# Substitutions in a minibinder against single-stranded DNA-binding protein

The target was single-stranded DNA-binding protein from the Bacteroidota/Chlorobiota group.

Target sequence: MALSLNKVMLIGHLGRDAETRFSNDNSIAITSFAIATSRSSKGKDGNWVNESTWHNIVGFNLNDWVRDGLKKGTRVYVEGRIQIRDYTKQDNTPGRVFEIIAERIQLVDKKTDSEPSPFEAYGGGNSTGNPPTESGPGQTPPDEDLPF

Starting binder: GAGELEALIRRYRREYGGFMDRLFRRARRIIRAGRRRELREFARRAARYFLENPEAFLAFVLLHEAARQEGGPDELASEAFTAFMIEYLLLLEQ

Predicted starting complex, target first:
């Protein structure tokens, strides 16, 4: 049983291409990028205000097609955990960085100039081989009694 | 503390475990069949339900995450969870 919960799920857009570097022994590819999420709220004067929040994302050993898709303007879903790290700045004062360690990254299928291919959309598109068949005769929807 | 979270998980497992089983069973069936459009449509309907039922949404997230920390769930369940979350977050963007 979990002793605590540290979970984040975000959809946002990259503001620049992701960058990948390798660990000292080249055993781990480390991909870093930032995504923006936006929120609109109505100010006291009745005017709408848009605010963007930038989230630092770190992913490890991402597969090539995900890395290739992490370009400026791409919409992505990121699932992961918050990590807060302390460090010493150049002027010897303390600094702090907030990161999201990605556990799952998926390109989001939406009609934009940067629209990903159908095979890169969420849900892991099926691209080759015999397509899975539809459910056979006798399928009964009532087996999944759901309130929607 | 930790005892309170465990008690909440046990309560939600009792109250929502059946719902979670049915939800994921249908999603898994759709994924196995390769019906990507049907999965999106199903996930969007579930997402609307979660927007209208915040406790069900909390149970959905908490029970899934508890299973992850205990060494499950399998990849199909992870794919289903991702599909539901994507549609939920897209609806919130509106």
């Amino acid at each position: 049983m979990a002793l605590s919960l540290n979970k984040v799920m975000l959809i946002g857009h990259l503001g620049r291409d992701a960058e990948t570097r390798f660990s000292n022994d080249n055993s781990i590819a480390i991909t870093s990028f930032a995504i923006a999420t936006s929120r609109s709220s109505k100010g006291k004067d009745g005017n709408w205000v848009n605010e963007s929040t930038w989230h630092n994302i770190v992913g490890f050993n991402l597969n090539d097609w995900v890395r290739d898709g992490l370009k400026k303007g791409t919409r992505v879903y990121v699932e992961g955990r918050i990590q807060i790290r302390d460090y010493t700045k150049q002027d010897n004062t303390p600094g702090r960085v907030f990161e999201i360690i990605a556990e799952r990254i998926q390109l989001v299928d939406k009609k934009t100039d940067s629209e990903p291919s159908p095979f890169e959309a969420y849900g892991g598109g099926n691209s080759t081989g015999n397509p899975p068949t539809e459910s056979g005769p006798g399928q009964t929807p009532p087996d999944e009694d759901l309130p929607f | 503390g930790a005892g309170e979270l465990e008690a909440l998980i046990r309560r939600y497992r009792r109250e929502y475990g059946g719902f979670m089983d049915r939800l994921f069973r249908r999603a898994r069936r759709i994924i196995r069949a390769g019906r990507r459009r049907e999965l999106r449509e199903f996930a969007r309907r579930a997402a609307r339900y979660f927007l209208e039922n915040p406790e069900a949404f909390l149970a959905f997230v908490l029970l899934h995450e508890a299973a992850r920390q205990e060494g499950g769930p399998d990849e199909l369940a992870s794919e289903a969870f991702t599909a539901f979350m994507i549609e939920y977050l897209l609806l919130l963007e509106q």

None of these binders was made or tested, so every structure and binding effect below is a computed prediction.

## R37Y, R45A, S78A and T82S

When R37Y, R45A, S78A and T82S were introduced into the starting binder, predicted binding improved. On binder helix 4, T82 had rested against the target's Y77, R104 and Q106 and hydrogen-bonded to R104. The smaller S82 still met Y77 and hydrogen-bonded to both R104 and Q106. Binder Q69 also gained a hydrogen bond to the backbone of target S4.

The other sites changed little: position 45 still lay against target F148, position 78 still grazed target R104, and position 37 had no steady partner. No single substitution could be credited, and all four were carried forward as the reference, the best design so far.

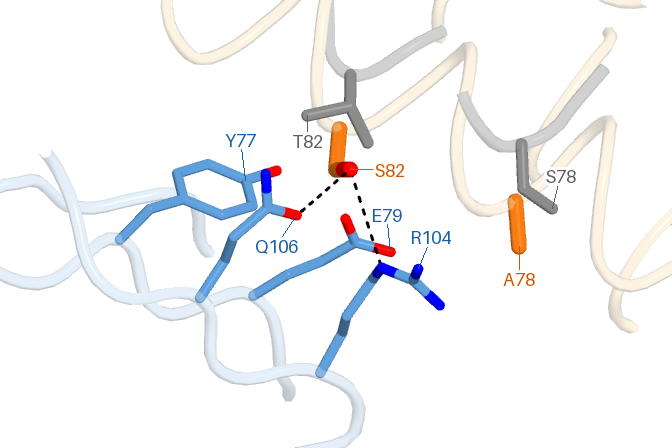
T82S and S78A near target Y77, E79, R104 and Q106, with old side chains in gray, new ones in orange and target residues in blue. Each close-up shows one of several predicted models, with close polar atoms joined by dashes; the discussion ignores those that don't recur across predictions.

## F81W

With F81W, predicted binding came out far weaker than for the reference. F81, on binder helix 4, had leaned on target E79. The larger tryptophan may have fitted poorly there, but the mutant could not be placed on the target with confidence, so its contacts were unknown. F81 stayed.

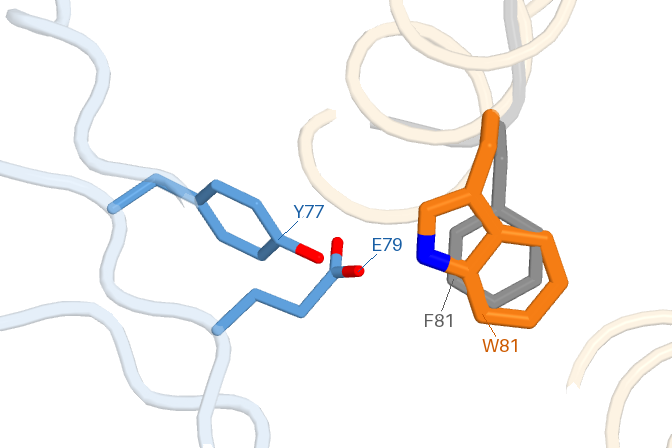
F81W laid onto the reference pose, near target Y77 and E79.

## Y12L

Once Y12L was introduced, the modelled interaction persisted essentially unaltered. Neither tyrosine nor leucine at this site on binder helix 1 made steady contact with the target, which probably explained the tolerance. The reference kept Y12.

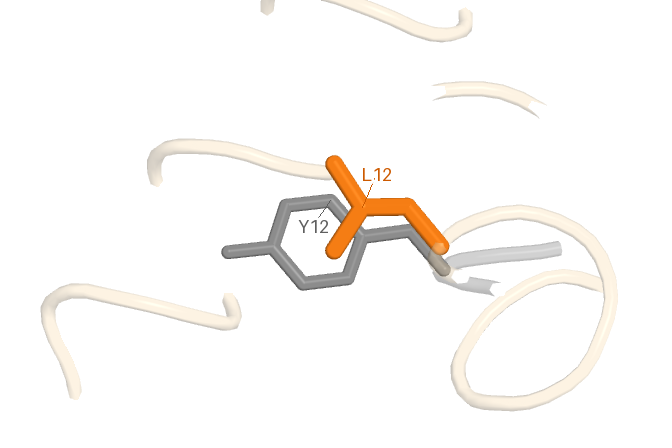
Y12L, with no target residue close enough to draw.

## L58R

Predicted binding after L58R was better than that of the reference. This site on binder helix 3 had no steady target partner before or after, so the contacts did not explain the gain. The mutant became the reference.

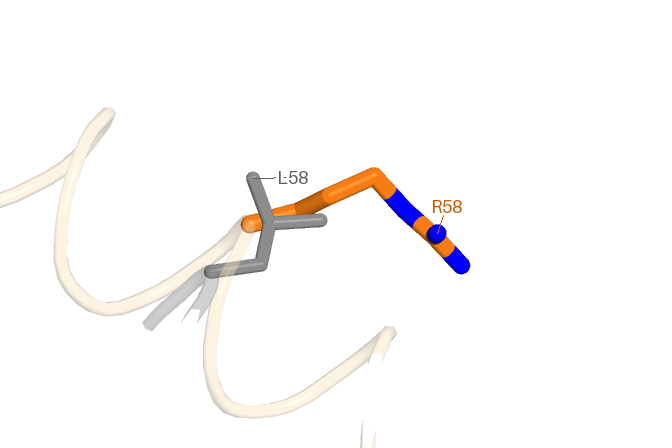
L58R, with no target residue within drawing range.

## L76E

When L76E was introduced into the reference, computed binding improved. Neither residue at this site on binder helix 4 touched the target consistently, leaving the cause unclear. As with L58R, a charged side chain had replaced a greasy one, which might have suited a position open to water. E76 was carried forward.

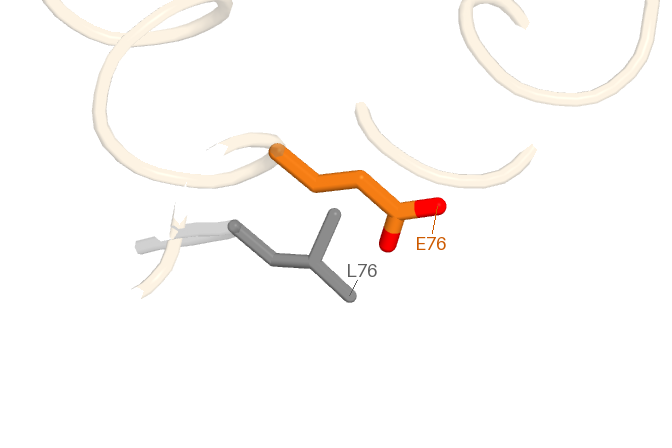
L76E, with no target residue near enough to show.

## F19Y, L62I, E75D and M85F

With F19Y, L62I, E75D and M85F together, predicted binding came out far weaker than for the reference, and the binder shifted on the target. On binder helix 4, the shorter D75 lost the salt bridge that E75 had made with target R104. On helix 3, I62 gave up a faint contact with target L5.

Binder Y19 still met target L146, P147 and F148, and binder F85 still met target M9 and Y77, though their added bulk could have altered the fit. The loss could not be pinned on any one substitution, and none was kept.

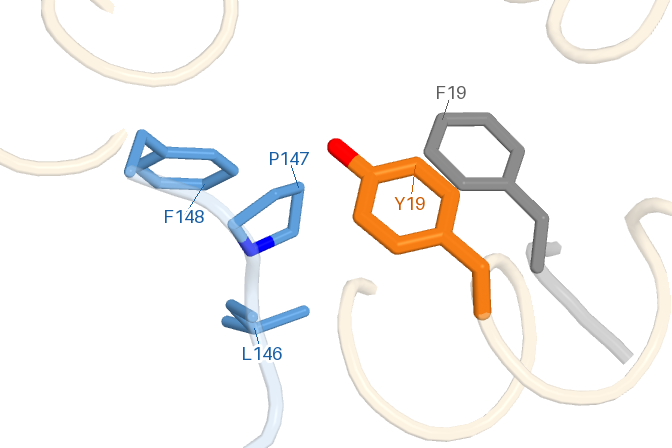
F19Y beside target L146, P147 and F148.

## R22T

Once R22T was introduced, the predicted interaction remained about as strong. R22, on binder helix 1, had lain against target D145 and hydrogen-bonded to its backbone. Threonine lost that bond but touched both D145 and L146, while binder I9 picked up target L3. These new contacts may have offset the loss. R22 was retained.

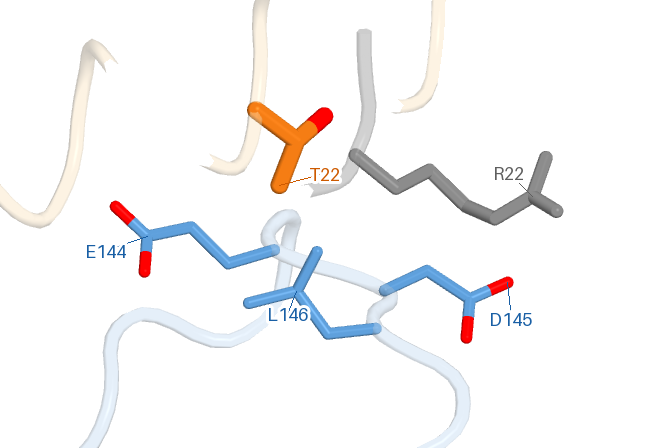
R22T beside target E144, D145 and L146.

## F81M

Modelled binding after F81M was far worse than that of the reference. Where the binder's phenylalanine had rested on target E79, methionine only brushed E79 and M9. New contacts from binder I86 to target V108 and binder L90 to target R75 did not compensate. Since both a larger ring and a flexible chain had fared badly, the site seemed to need phenylalanine's particular size and shape. F81 stayed.

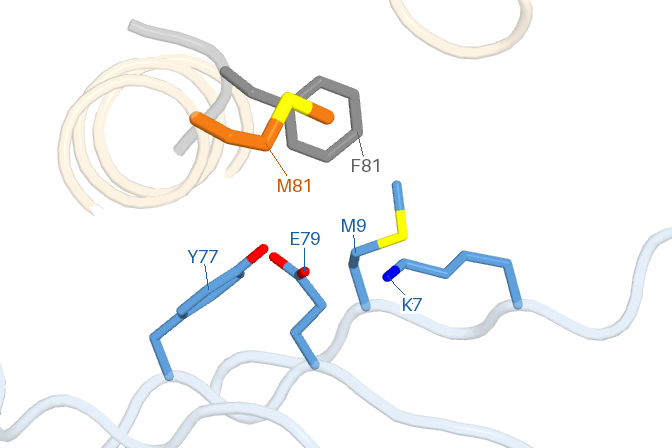
F81M among target K7, M9, Y77 and E79.

## V61I, A78D, S82A and E93D

When V61I, A78D, S82A and E93D were introduced into the reference, predicted binding held roughly steady. Binder A82 still touched target Y77 but, lacking a hydroxyl, lost the hydrogen bonds to R104 and Q106. The shorter D93 lost the salt bridge to target R75. I61 met target M9 more lightly than valine had, and D78 only skimmed target R104, as alanine had.

Meanwhile, binder R29 gained a salt bridge to target D143, and binder F81 and L90 reached target M9 and R75, respectively. Gains may have balanced losses, but the lost polar contacts were apparently dispensable in this combination. The reference was unchanged.

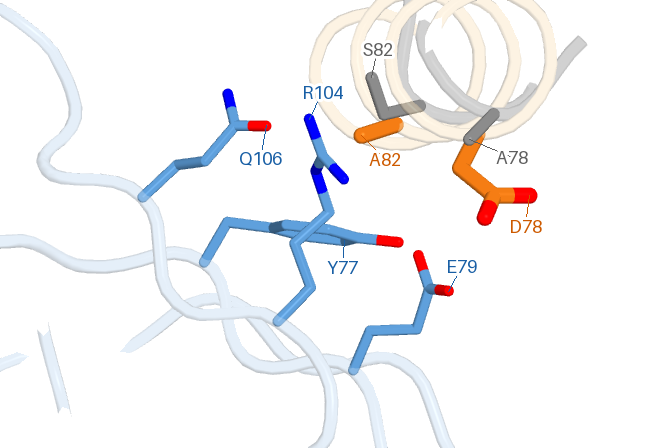
S82A and A78D near target Y77, E79, R104 and Q106.

## R68E

With R68E, computed binding came out weaker than for the reference. R68, on binder helix 3, had formed a salt bridge with target E103 while sitting near the like-charged target K7. Glutamate might have been expected to pair with that lysine, but it hardly reached it, and the bridge to E103 disappeared. That bridge seemed worth more than relief from the repulsion, and R68 remained.

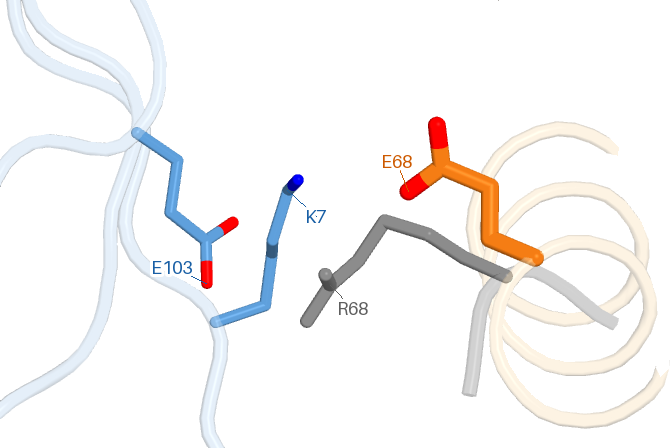
R68E near target K7 and E103.

## I86A

Once I86A was introduced, the predicted interaction weakened sharply. I86, on binder helix 4, had nestled against I11, Y77 and Q106 on the target's strands, whereas alanine reached only Y77. Nearby, binder S82 lost its contact with target Y77 and its hydrogen bond to Q106, gaining one to E79. Removing hydrophobic bulk thus appeared to disturb neighbouring contacts too. I86 was kept.

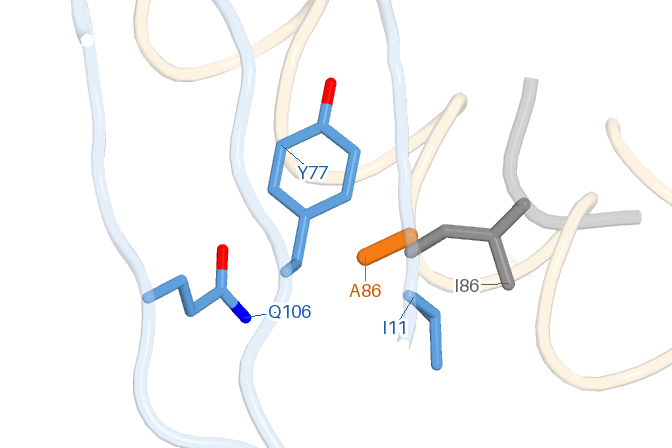
I86A facing target I11, Y77 and Q106.

## F19L

Predicted binding after F19L was on par with that of the reference. On binder helix 1, F19 had touched L146, P147 and F148 at the target's C-terminal tip, while leucine touched only P147. Binder L23, F42 and Y49 also surrounded that tip in the reference and may have been enough to hold it. F19 stayed.

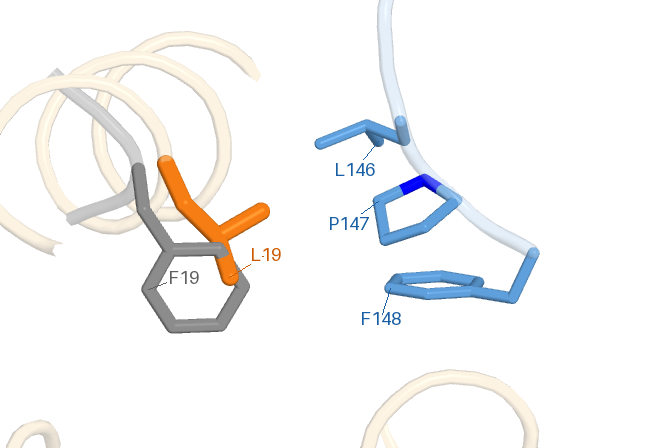
F19L beside target L146, P147 and F148.

## L89V

When L89V was introduced into the reference, modelled binding declined steeply. L89, on binder helix 4, had covered target M9, L10, I11 and Y77. The shorter valine kept only I11, and neighbouring binder L90 lost its own contact with that residue. Leucine's reach seemed necessary to cover this hydrophobic patch, and L89 was retained.

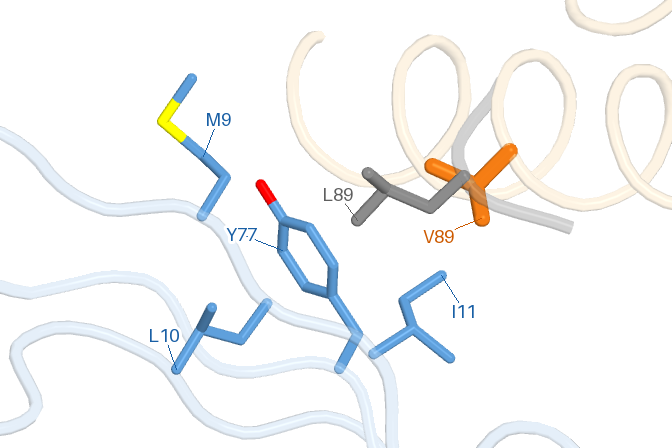
L89V facing target M9, L10, I11 and Y77.

## I86L

With I86L, predicted binding came out far weaker than for the reference. Like alanine, leucine kept target Y77 but lost I11 and Q106, and binder S82 again traded target Y77 and Q106 for a hydrogen bond to E79. Leucine matches isoleucine in size but branches farther from the backbone, so bulk alone was apparently insufficient: it had to sit in the right place. I86 stayed.

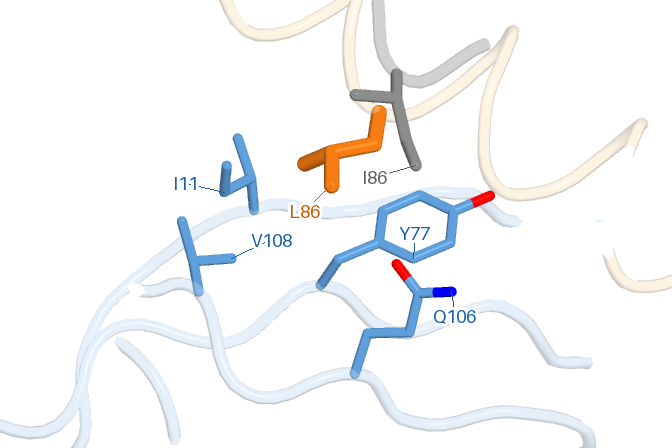
I86L among target I11, Y77, Q106 and V108.

## L5D

Once L5D was introduced, the computed interaction weakened. L5, on binder helix 1, had lain against target S4, while aspartate only grazed target L3. Binder R25 gained a contact and R29 a salt bridge with target D143, without making up the difference. A short, charged side chain probably suited the target's largely nonpolar N-terminus less well. The binder kept L5.

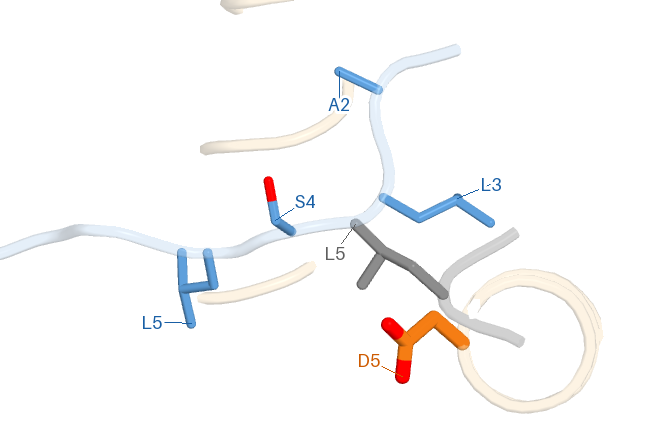
L5D near target A2, L3, S4 and L5.

## The final design

The best design overall carried R37Y, R45A, L58R, L76E, S78A and T82S, and was predicted to bind far better than the starting binder.

Final binder: GAGELEALIRRYRREYGGFMDRLFRRARRIIRAGRRYELREFARAAARYFLENPEAFRAFVLLHEAARQEGGPDEEAAEAFSAFMIEYLLLLEQ

Its interface was modelled with confidence. In that model, binder Y37 also touched target D113, and binder R40 hydrogen-bonded to target T112.

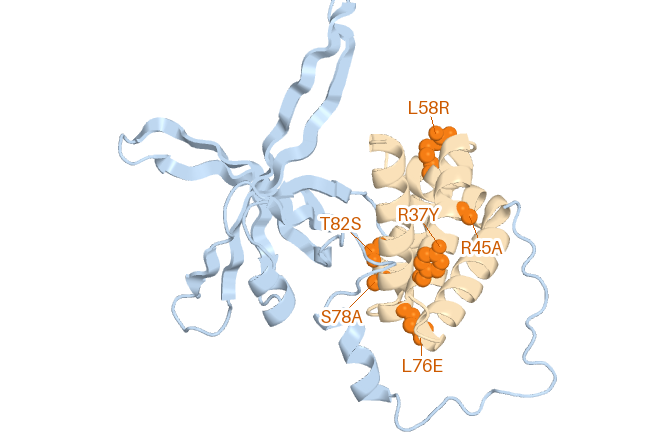
The final complex, with the target in pale blue, the binder in pale orange and side chains that differ from the start as orange spheres.

## What this target wants from a binder

Above all, the predictions favored a close hydrophobic fit between binder helix 4 and the target's strands around M9, I11 and Y77. That meant isoleucine at binder position 86, leucine at 89 and phenylalanine at 81, next to target E79, with M85 and L90 completing the surface. Smaller or reshaped side chains at 81, 86 and 89 were the clearest things to avoid.

Around that core, they favored arginine over glutamate at binder position 68, opposite target E103, and leucine over aspartate at 5, beside the target's N-terminus. Binder S82, E75 and E93 supplied polar contacts, though none was tested alone. Binder helices 1 and 2 cradled the target's L146, P147 and F148 more forgivingly, accepting leucine at 19 or threonine at 22. Away from the target contacts, the predictions preferred arginine at binder position 58 and glutamate at 76 to the original leucines.